The target was an archaeal ArnR1-like winged helix-turn-helix domain-containing protein.

Target sequence: MPYKNNPLSRRGSIMPKIDEILMLLKNNKWHDLKEITEKVEVSIDKLEHILSFLSEYDFIQLGLNQKKVKLKPHLFKFLTEIQQLEKVTSING

Starting minibinder sequence: MNFFFNFSLFGLSEEEIERYKEIVEKILRESHGQLSEELAEDLEIVLKILEFLAKNPDAGNSPFFKRIFRRADQLLAEFEKKIN

Computed backbone of the complex, before any changes:
Amino acid sequence: MPYKNNPLSRRGSIMPKIDEILMLLKNNKWHDLKEITEKVEVSIDKLEHILSFLSEYDFIQLGLNQKKVKLKPHLFKFLTEIQQLEKVTSING
Amino acid sequence: MNFFFNFSLFGLSEEEIERYKEIVEKILRESHGQLSEELAEDLEIVLKILEFLAKNPDAGNSPFFKRIFRRADQLLAEFEKKIN
């Protein structure tokens, strides 16, 4: 098995946690890290690592001494455009 | 219809992601005067998402990112219509 010694094969994907965090943030409100750890069931250390990663890509902004998080405005605007398109295709007859 | 951008989020390779990045970068560079500020901002978001996807291949199965990729595909198709 060519990947037997590959450390990149991570135990448990973090992608479901990232998805849950971003879904929580899509309401364009500030969220406490403590709130997120409880709702997404992730340790604070892992959450901080994920948020640092997301911040590197400009998906989120951190506030109040890095104790709160919110989507970056441009990402929220992009999501709002998606929601409008979904309304038009679903409702408008 | 969205044949130009195969955003089947299942199975994207690193090479496909890099190719899409080059396409978006070329559009931003060469069509700067013909892009609205809104479209240019949206395409820059698409670049960030493609960079993220290159490092996180499992993102293709995320409901959050699937919606974003679908919109990105629509934006590129709309732009391609305008330049033809």

All structures and effects on binding described here were computed, not measured.

## Design 1: E51Q

Glu51, in the binder's second helix, rested against the target's Tyr57. With glutamine there, the design ranked about the same, and the starting sequence was kept. Gln51 made the same contact, suggesting that it did not depend on a negative charge.

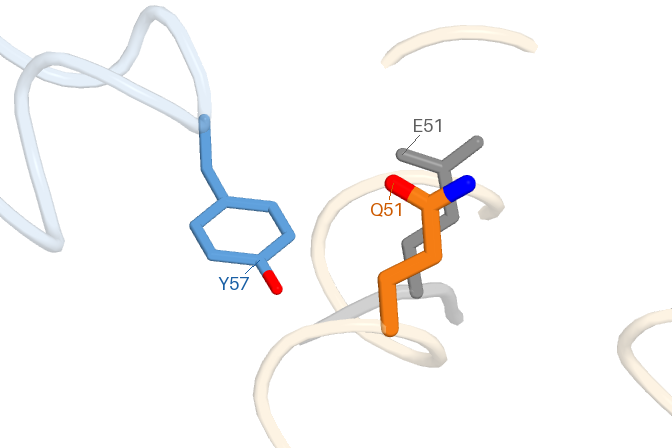
E51Q beside the target's Tyr57, with the old side chain in gray, the new one in orange and target residues in blue. These views use one predicted model apiece and draw its polar contacts as dashes; the text goes by what most predictions agree on, which may be fewer bonds.

## Design 2: P63Q+F64T

Near the start of the binder's third helix, Pro63 grazed the target's Asp19, while Phe64 lay against Leu22, Met23 and Leu79. The pair ranked better and was carried forward. Both new residues formed backbone hydrogen bonds to Asp19. Thr64 also bonded to it through its side chain and stayed against both leucines, although the binder's Arg67 left Ile82. Proline lacks a backbone NH and phenylalanine a hydroxyl, so either mutation could have helped satisfy the target's carboxylate.

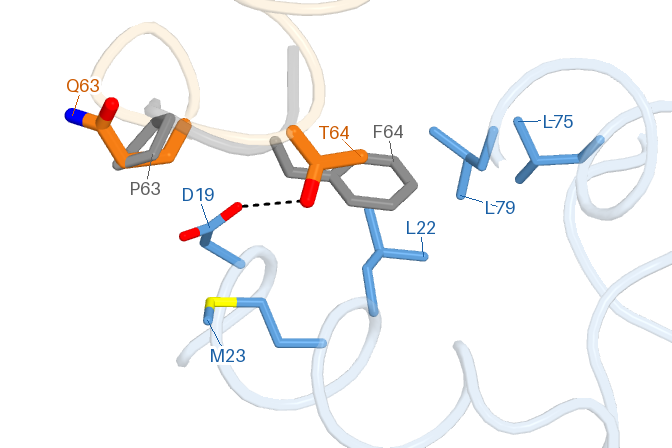
P63Q and F64T with the target's Asp19, Leu22, Met23 and Leu79.

## Design 3: E38M+I49M

In the second helix, the binder's Glu38 sat near the like-charged Glu81 of the target, and Ile49 touched the target's Phe59. This design ranked lower than the best design so far. Met38 only brushed Glu81, Met49 reached the target's Leu75 as well as Phe59, and the binder's Arg67 regained Ile82. These contacts did not explain the decline.

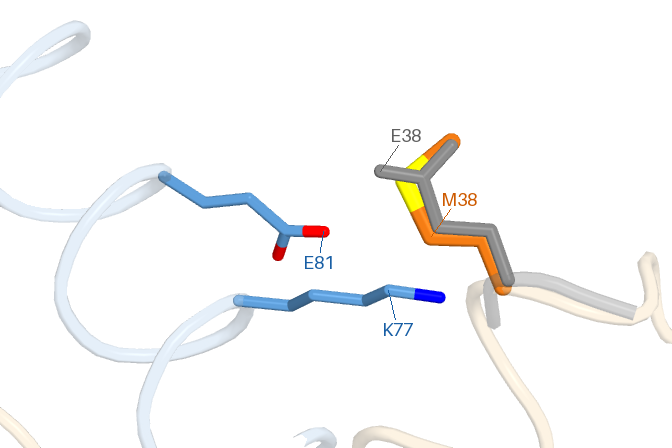
E38M near the target's Lys77 and Glu81.

## Design 4: E41R+L75F

The binder's Glu41, in the second helix, had no stable partner on the target, and its Leu75, in the third, skimmed the target's Phe78. The variant was predicted to bind worse. Arg41 reached the target's His74, but Phe75 made no lasting contact, and the binder's Phe52 lost the target's Phe59. Disturbed hydrophobic packing may have outweighed the new contact.

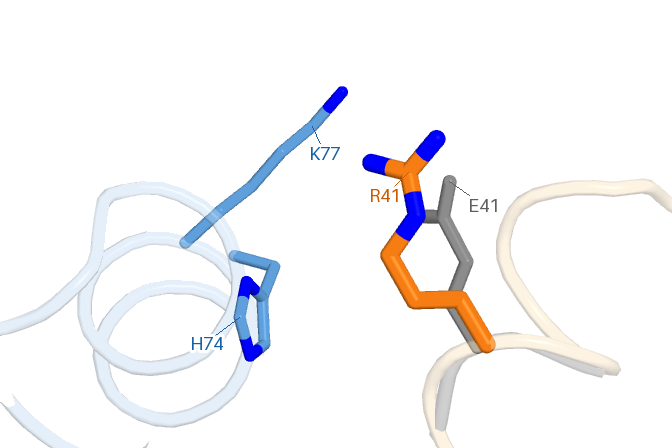
E41R near the target's His74 and Lys77.

## Design 5: D42S+K48Y

The binder's Asp42 lay against the target's Phe78, close to the like-charged Glu81. Its Lys48 touched the target's Asp58 and Phe59, forming a salt bridge with the aspartate. Replacing both gave a design that ranked far worse. It could not be placed reliably on the target, so its contacts were unknown. Tyrosine could not have kept the salt bridge, and serine offered Phe78 less surface; either might have mattered.

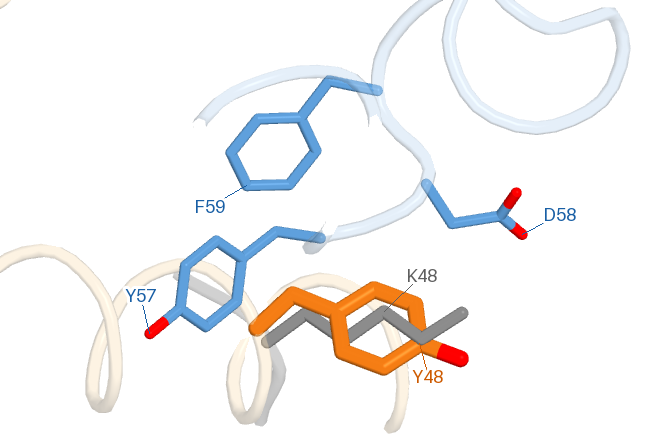
K48Y laid onto the earlier design's pose, with the target's Tyr57, Asp58 and Phe59.

## Design 6: I45N+K48T

The binder's Ile45 nestled among the target's His74, Leu75 and Phe78, while Lys48 paired with the target's Asp58. The double mutant ranked far lower and had no dependable binding pose. A polar amide is usually costly in a largely hydrophobic site, and threonine cannot form a salt bridge, so both mutations were plausible causes.

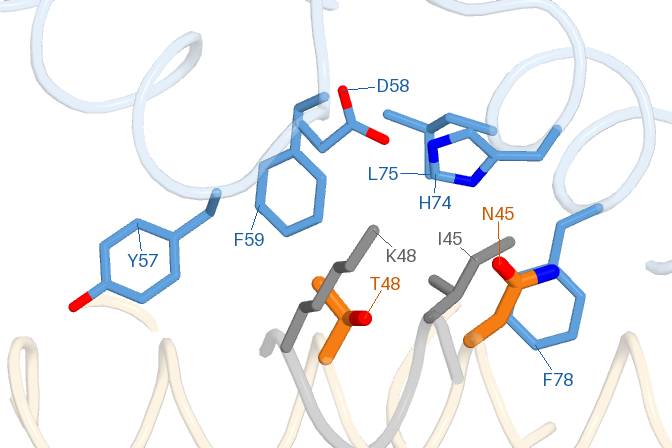
I45N and K48T with the target's Asp58, Phe59, His74, Leu75 and Phe78.

## Design 7: E38Y+I68Y

The binder's Glu38 lay near the target's Glu81, and Ile68, in the third helix, sat against the target's Phe78 and Leu79. With tyrosine at both positions, the design was predicted to bind far worse. Its placement was too uncertain to interpret, though a large ring may have overfilled the space that isoleucine occupied.

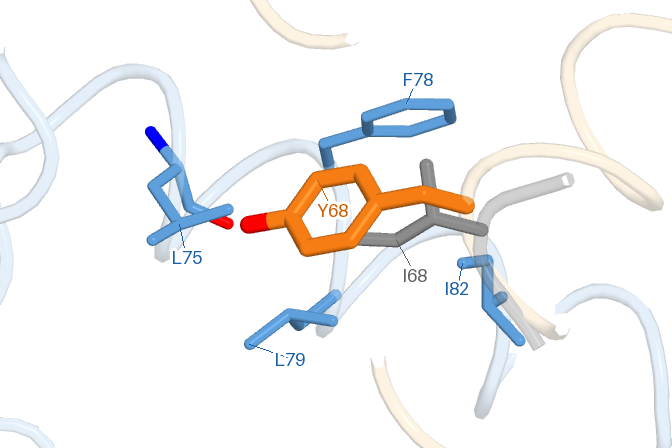
I68Y laid onto the earlier design's pose, with the target's Phe78, Leu79 and Ile82.

## Design 8: N56H+A59F

In the loop between the binder's second and third helices, Asn56 only brushed the target's Phe53, and Ala59 its Ile18. The new design ranked higher and became the best design so far. His56 settled against Phe53, and the binder's new Phe59 covered both Ile18 and Phe53. Nearby, the binder's Phe65 traded the target's Leu22 for Ile18. The two rings probably buried hydrophobic surface that the smaller residues had left open, although their shares could not be separated.

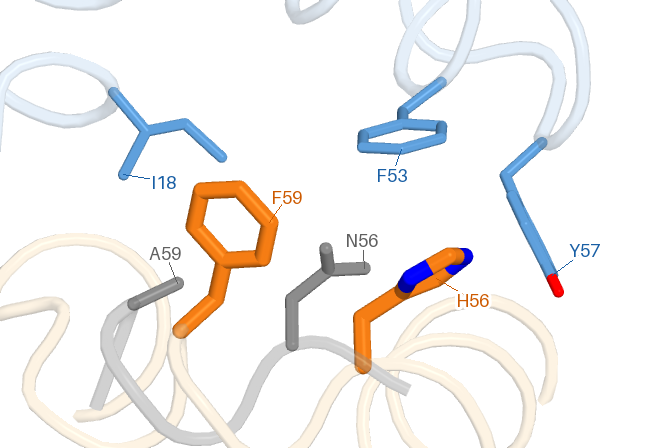
N56H and A59F with the target's Ile18, Phe53 and Tyr57.

## Design 9: T64D+R67S

The binder's Thr64 hydrogen-bonded to the target's Asp19 and touched Leu22 and Leu79, while Arg67 formed a salt bridge with the target's Glu86. This combination ranked far worse, and no trustworthy pose emerged. Aspartate would have put a negative charge beside Asp19, and serine would have given up the bridge, both likely penalties on this acidic stretch.

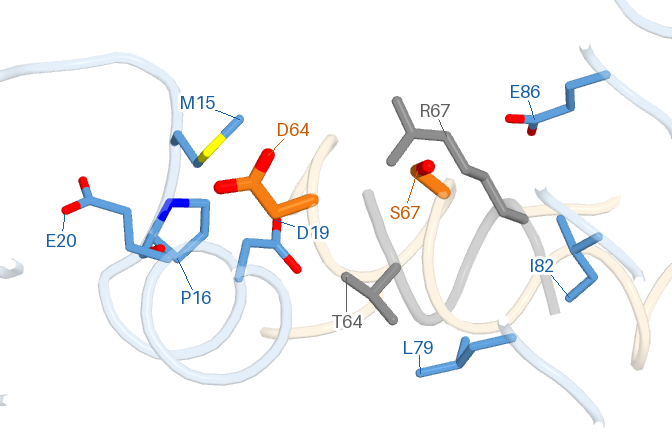
T64D and R67S laid onto the earlier design's pose, with the target's Asp19, Leu79 and Glu86.

## Design 10: E38R+I45L

The binder's Glu38 now leaned on the target's Lys77, and Ile45 remained among His74, Leu75 and Phe78. The ranking was essentially unchanged, so design 8 stayed the best design so far. Arg38 formed a salt bridge with the target's Glu81, and Leu45 kept isoleucine's partners while adding the target's Phe59. Leucine appeared to be tolerated, but the added contacts brought no net gain.

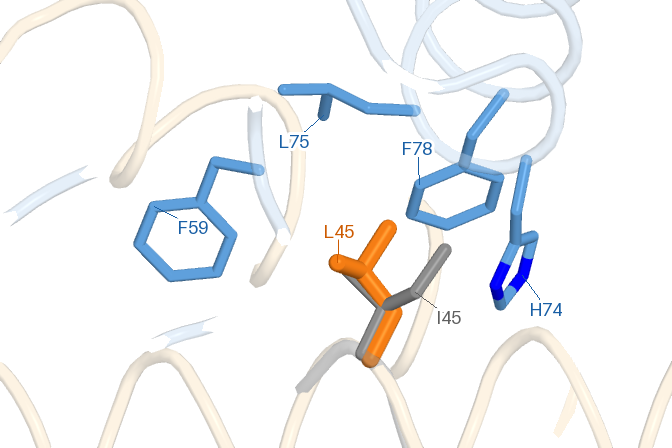
I45L with the target's Phe59, His74, Leu75 and Phe78, the old binder laid onto the new pose.

## Design 11: E38Q+D58E

The binder's Glu38 touched the target's Lys77, whereas its loop residue Asp58 had no consistent target contact. The variant was predicted to bind better, and both mutations were kept. Gln38 stayed against Lys77 and hydrogen-bonded to it, while Glu58 just reached the target's Phe53. A neutral amide may have suited a spot flanked by the oppositely charged Lys77 and Glu81, though its effect was not isolated.

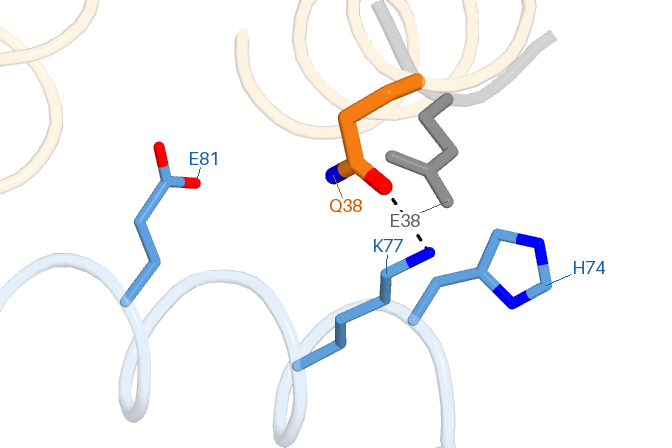
E38Q with the target's His74, Lys77 and Glu81.

## Design 12: E41Q+F52H

By this stage the binder's Glu41 hydrogen-bonded to the target's His74. Its Phe52, in the second helix, sat amid the target's Ile18, Phe53, Tyr57 and Phe59. The design ranked far lower. Gln41 lost the hydrogen bond. His52 kept Phe53 and Tyr57 and bonded to the target's Glu56, but left Ile18 and Phe59, and several other contacts shifted. The smaller, more polar ring probably filled this hydrophobic site poorly, and the loss at His74 may have added to the cost.

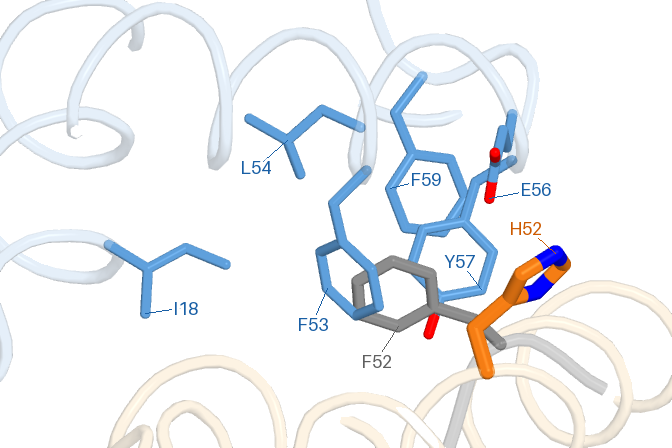
F52H with the target's Ile18, Phe53, Glu56, Tyr57 and Phe59.

## Design 13: K48Y+Q63H

The binder's Lys48 formed a salt bridge with the target's Asp58 and touched its Phe59, while Gln63 bonded to Asp19 through the backbone. The result ranked worse than the best design so far. His63 preserved the backbone bond, and Tyr48 still touched Phe59. The missing salt bridge was the likeliest reason, consistent with designs 5 and 6, although Lys48 was never replaced alone.

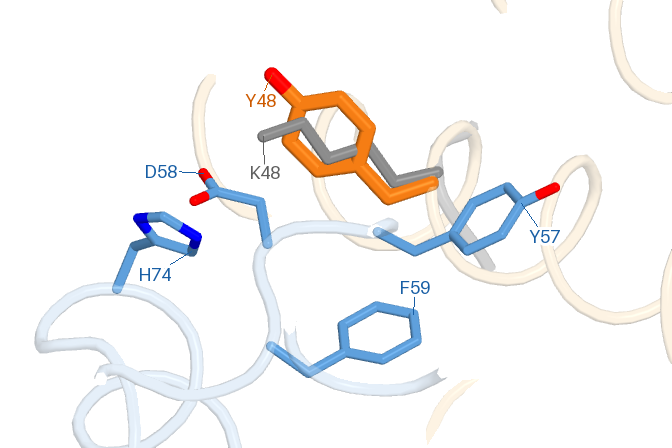
K48Y with the target's Tyr57, Asp58 and Phe59.

## Design 14: V46W+R71S

The binder's Val46, in the second helix, lightly touched the target's Phe78. Arg71, in the third, stretched across Phe78, Ile82 and Leu85 and formed a salt bridge with Glu81. These mutations were predicted to make the design bind far worse. Trp46 lay against Phe78, but Ser71 kept only Ile82. The binder's Ile45, Thr64 and Phe65 also lost hydrophobic partners, despite gains elsewhere. Serine probably could replace neither arginine's long chain nor its charge, and tryptophan may have crowded its neighbors.

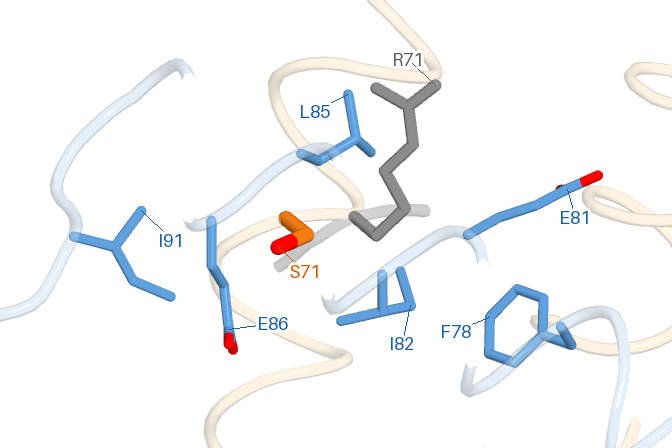
R71S with the target's Phe78, Glu81, Ile82 and Leu85.

## Design 15: E51M+T64N

The binder's Glu51 rested on the target's Tyr57, and Thr64 bonded to Asp19 while touching Leu22 and Leu79. This design ranked far worse. Met51 and Asn64 kept all those contacts, and Asn64 added a hydrogen bond to the target's Lys26, so the contacts offered no explanation. Threonine's methyl group may have suited the leucines better than an amide did, but E51M could also have been responsible.

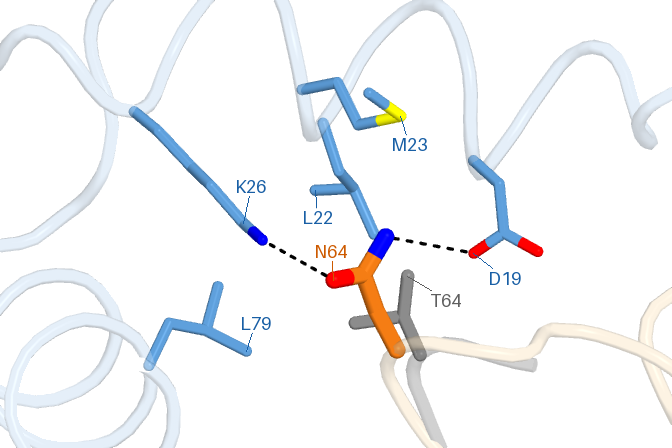
T64N with the target's Asp19, Leu22, Lys26 and Leu79.

## Design 16: E51R+I68W

The binder's Glu51 again lay on the target's Tyr57, and Ile68 was now in contact with Phe78, Leu79 and Ile82. The variant ranked far lower, with no credible placement on the target. As in design 7, an aromatic ring at position 68 may have been too bulky, though the charge reversal at position 51 could not be excluded.

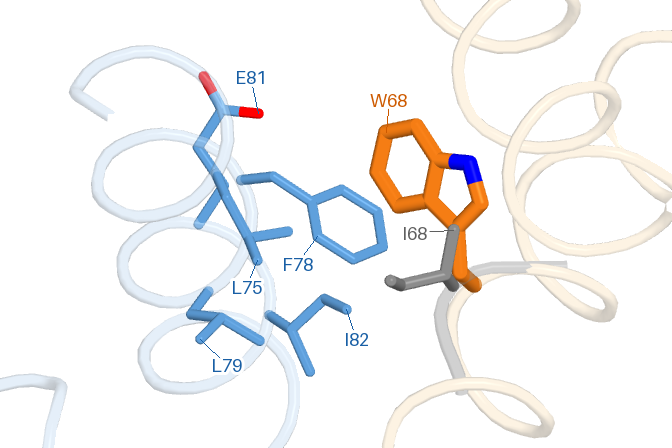
I68W with the target's Phe78, Leu79 and Ile82.

## Design 17: D42N

The binder's Asp42 touched the target's Phe78, with its negative charge close to Glu81. This single mutation ranked better and was retained. Asn42 kept Phe78 and hydrogen-bonded to Glu81. The binder's Glu41 also gained a salt bridge with Lys77, and Lys48 nestled against the target's Asp58. The amide probably turned repulsion into attraction without changing the side chain's size, which the shorter serine of design 5 could not have done.

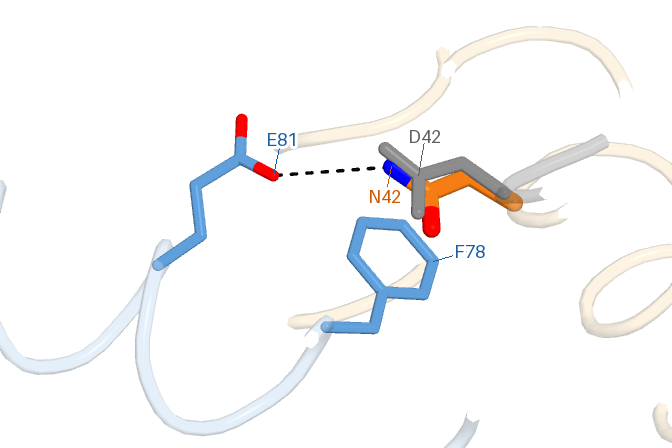
D42N with the target's Phe78 and Glu81.

## Design 18: F5L+I49V

The binder's Phe5, in a loop near its N-terminus, made no persistent target contact, and Ile49 touched the target's Phe59. The pair ranked higher and was adopted. Leu5 likewise had no steady partner, and Val49 kept Phe59. The binder's Lys48 eased away from the target's Asp58, and Ile68 from Ile82. The contacts did not explain the gain, although a preference for a compact residue at position 49 would also fit design 3.

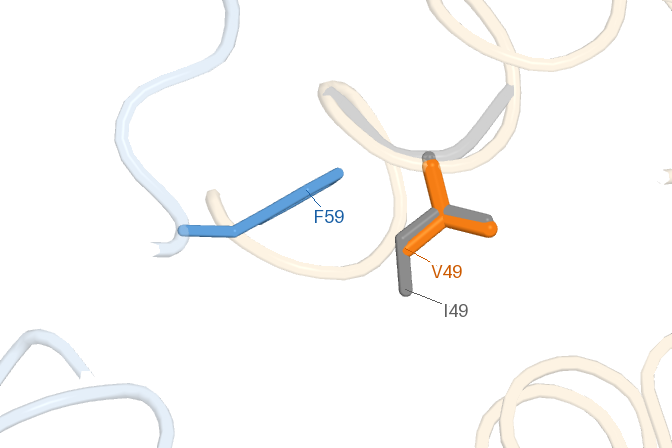
I49V beside the target's Phe59.

## The final design and what the target wants

Design 18 was the best overall and ranked far better than the start, with a confidently predicted interface. It carried F5L+E38Q+D42N+I49V+N56H+D58E+A59F+P63Q+F64T.

Final sequence: MNFFLNFSLFGLSEEEIERYKEIVEKILRESHGQLSEQLAENLEIVLKVLEFLAKHPEFGNSQTFKRIFRRADQLLAEFEKKIN

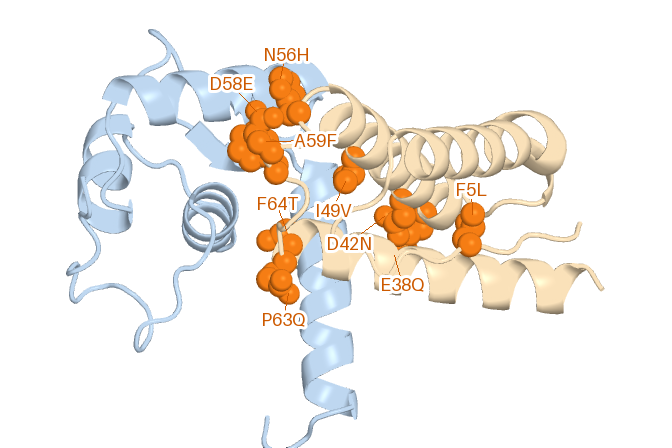
The final complex, with the target in pale blue, the binder in pale orange and side chains that differ from the start as orange spheres.

The predictions favored a hydrophobic center with side chains matched to the space. Aromatic rings at binder positions 52, 56, 59 and 65 covered the target's patch of Ile18, Phe53, Tyr57 and Phe59. Branched aliphatic residues suited the rest: isoleucine or leucine at 45 and isoleucine at 68, both against the target's Phe78, and valine at 49 against its Phe59.

Around this center, the predictions favored hydrogen-bond donors and positive charges facing the target's acids. Asp19 was met by Ser62, Thr64 and a non-proline backbone at 63. Glu81 was met by amides at 38 and 42 and by Arg71, which also covered hydrophobic surface. Arg67 paired with the target's Glu86, and Glu41 with its Lys77. Lysine remained the preferred residue at 48, although the final model lacked its salt bridge.

The predictions argued against acidic side chains at binder positions 42 and 64, polar replacements at 45 and 52, large rings at 68, and shortening Arg67 or Arg71. Most of these lessons came from paired mutations and so remained inferences; the clearest single gain came from replacing the acid at position 42 with its amide.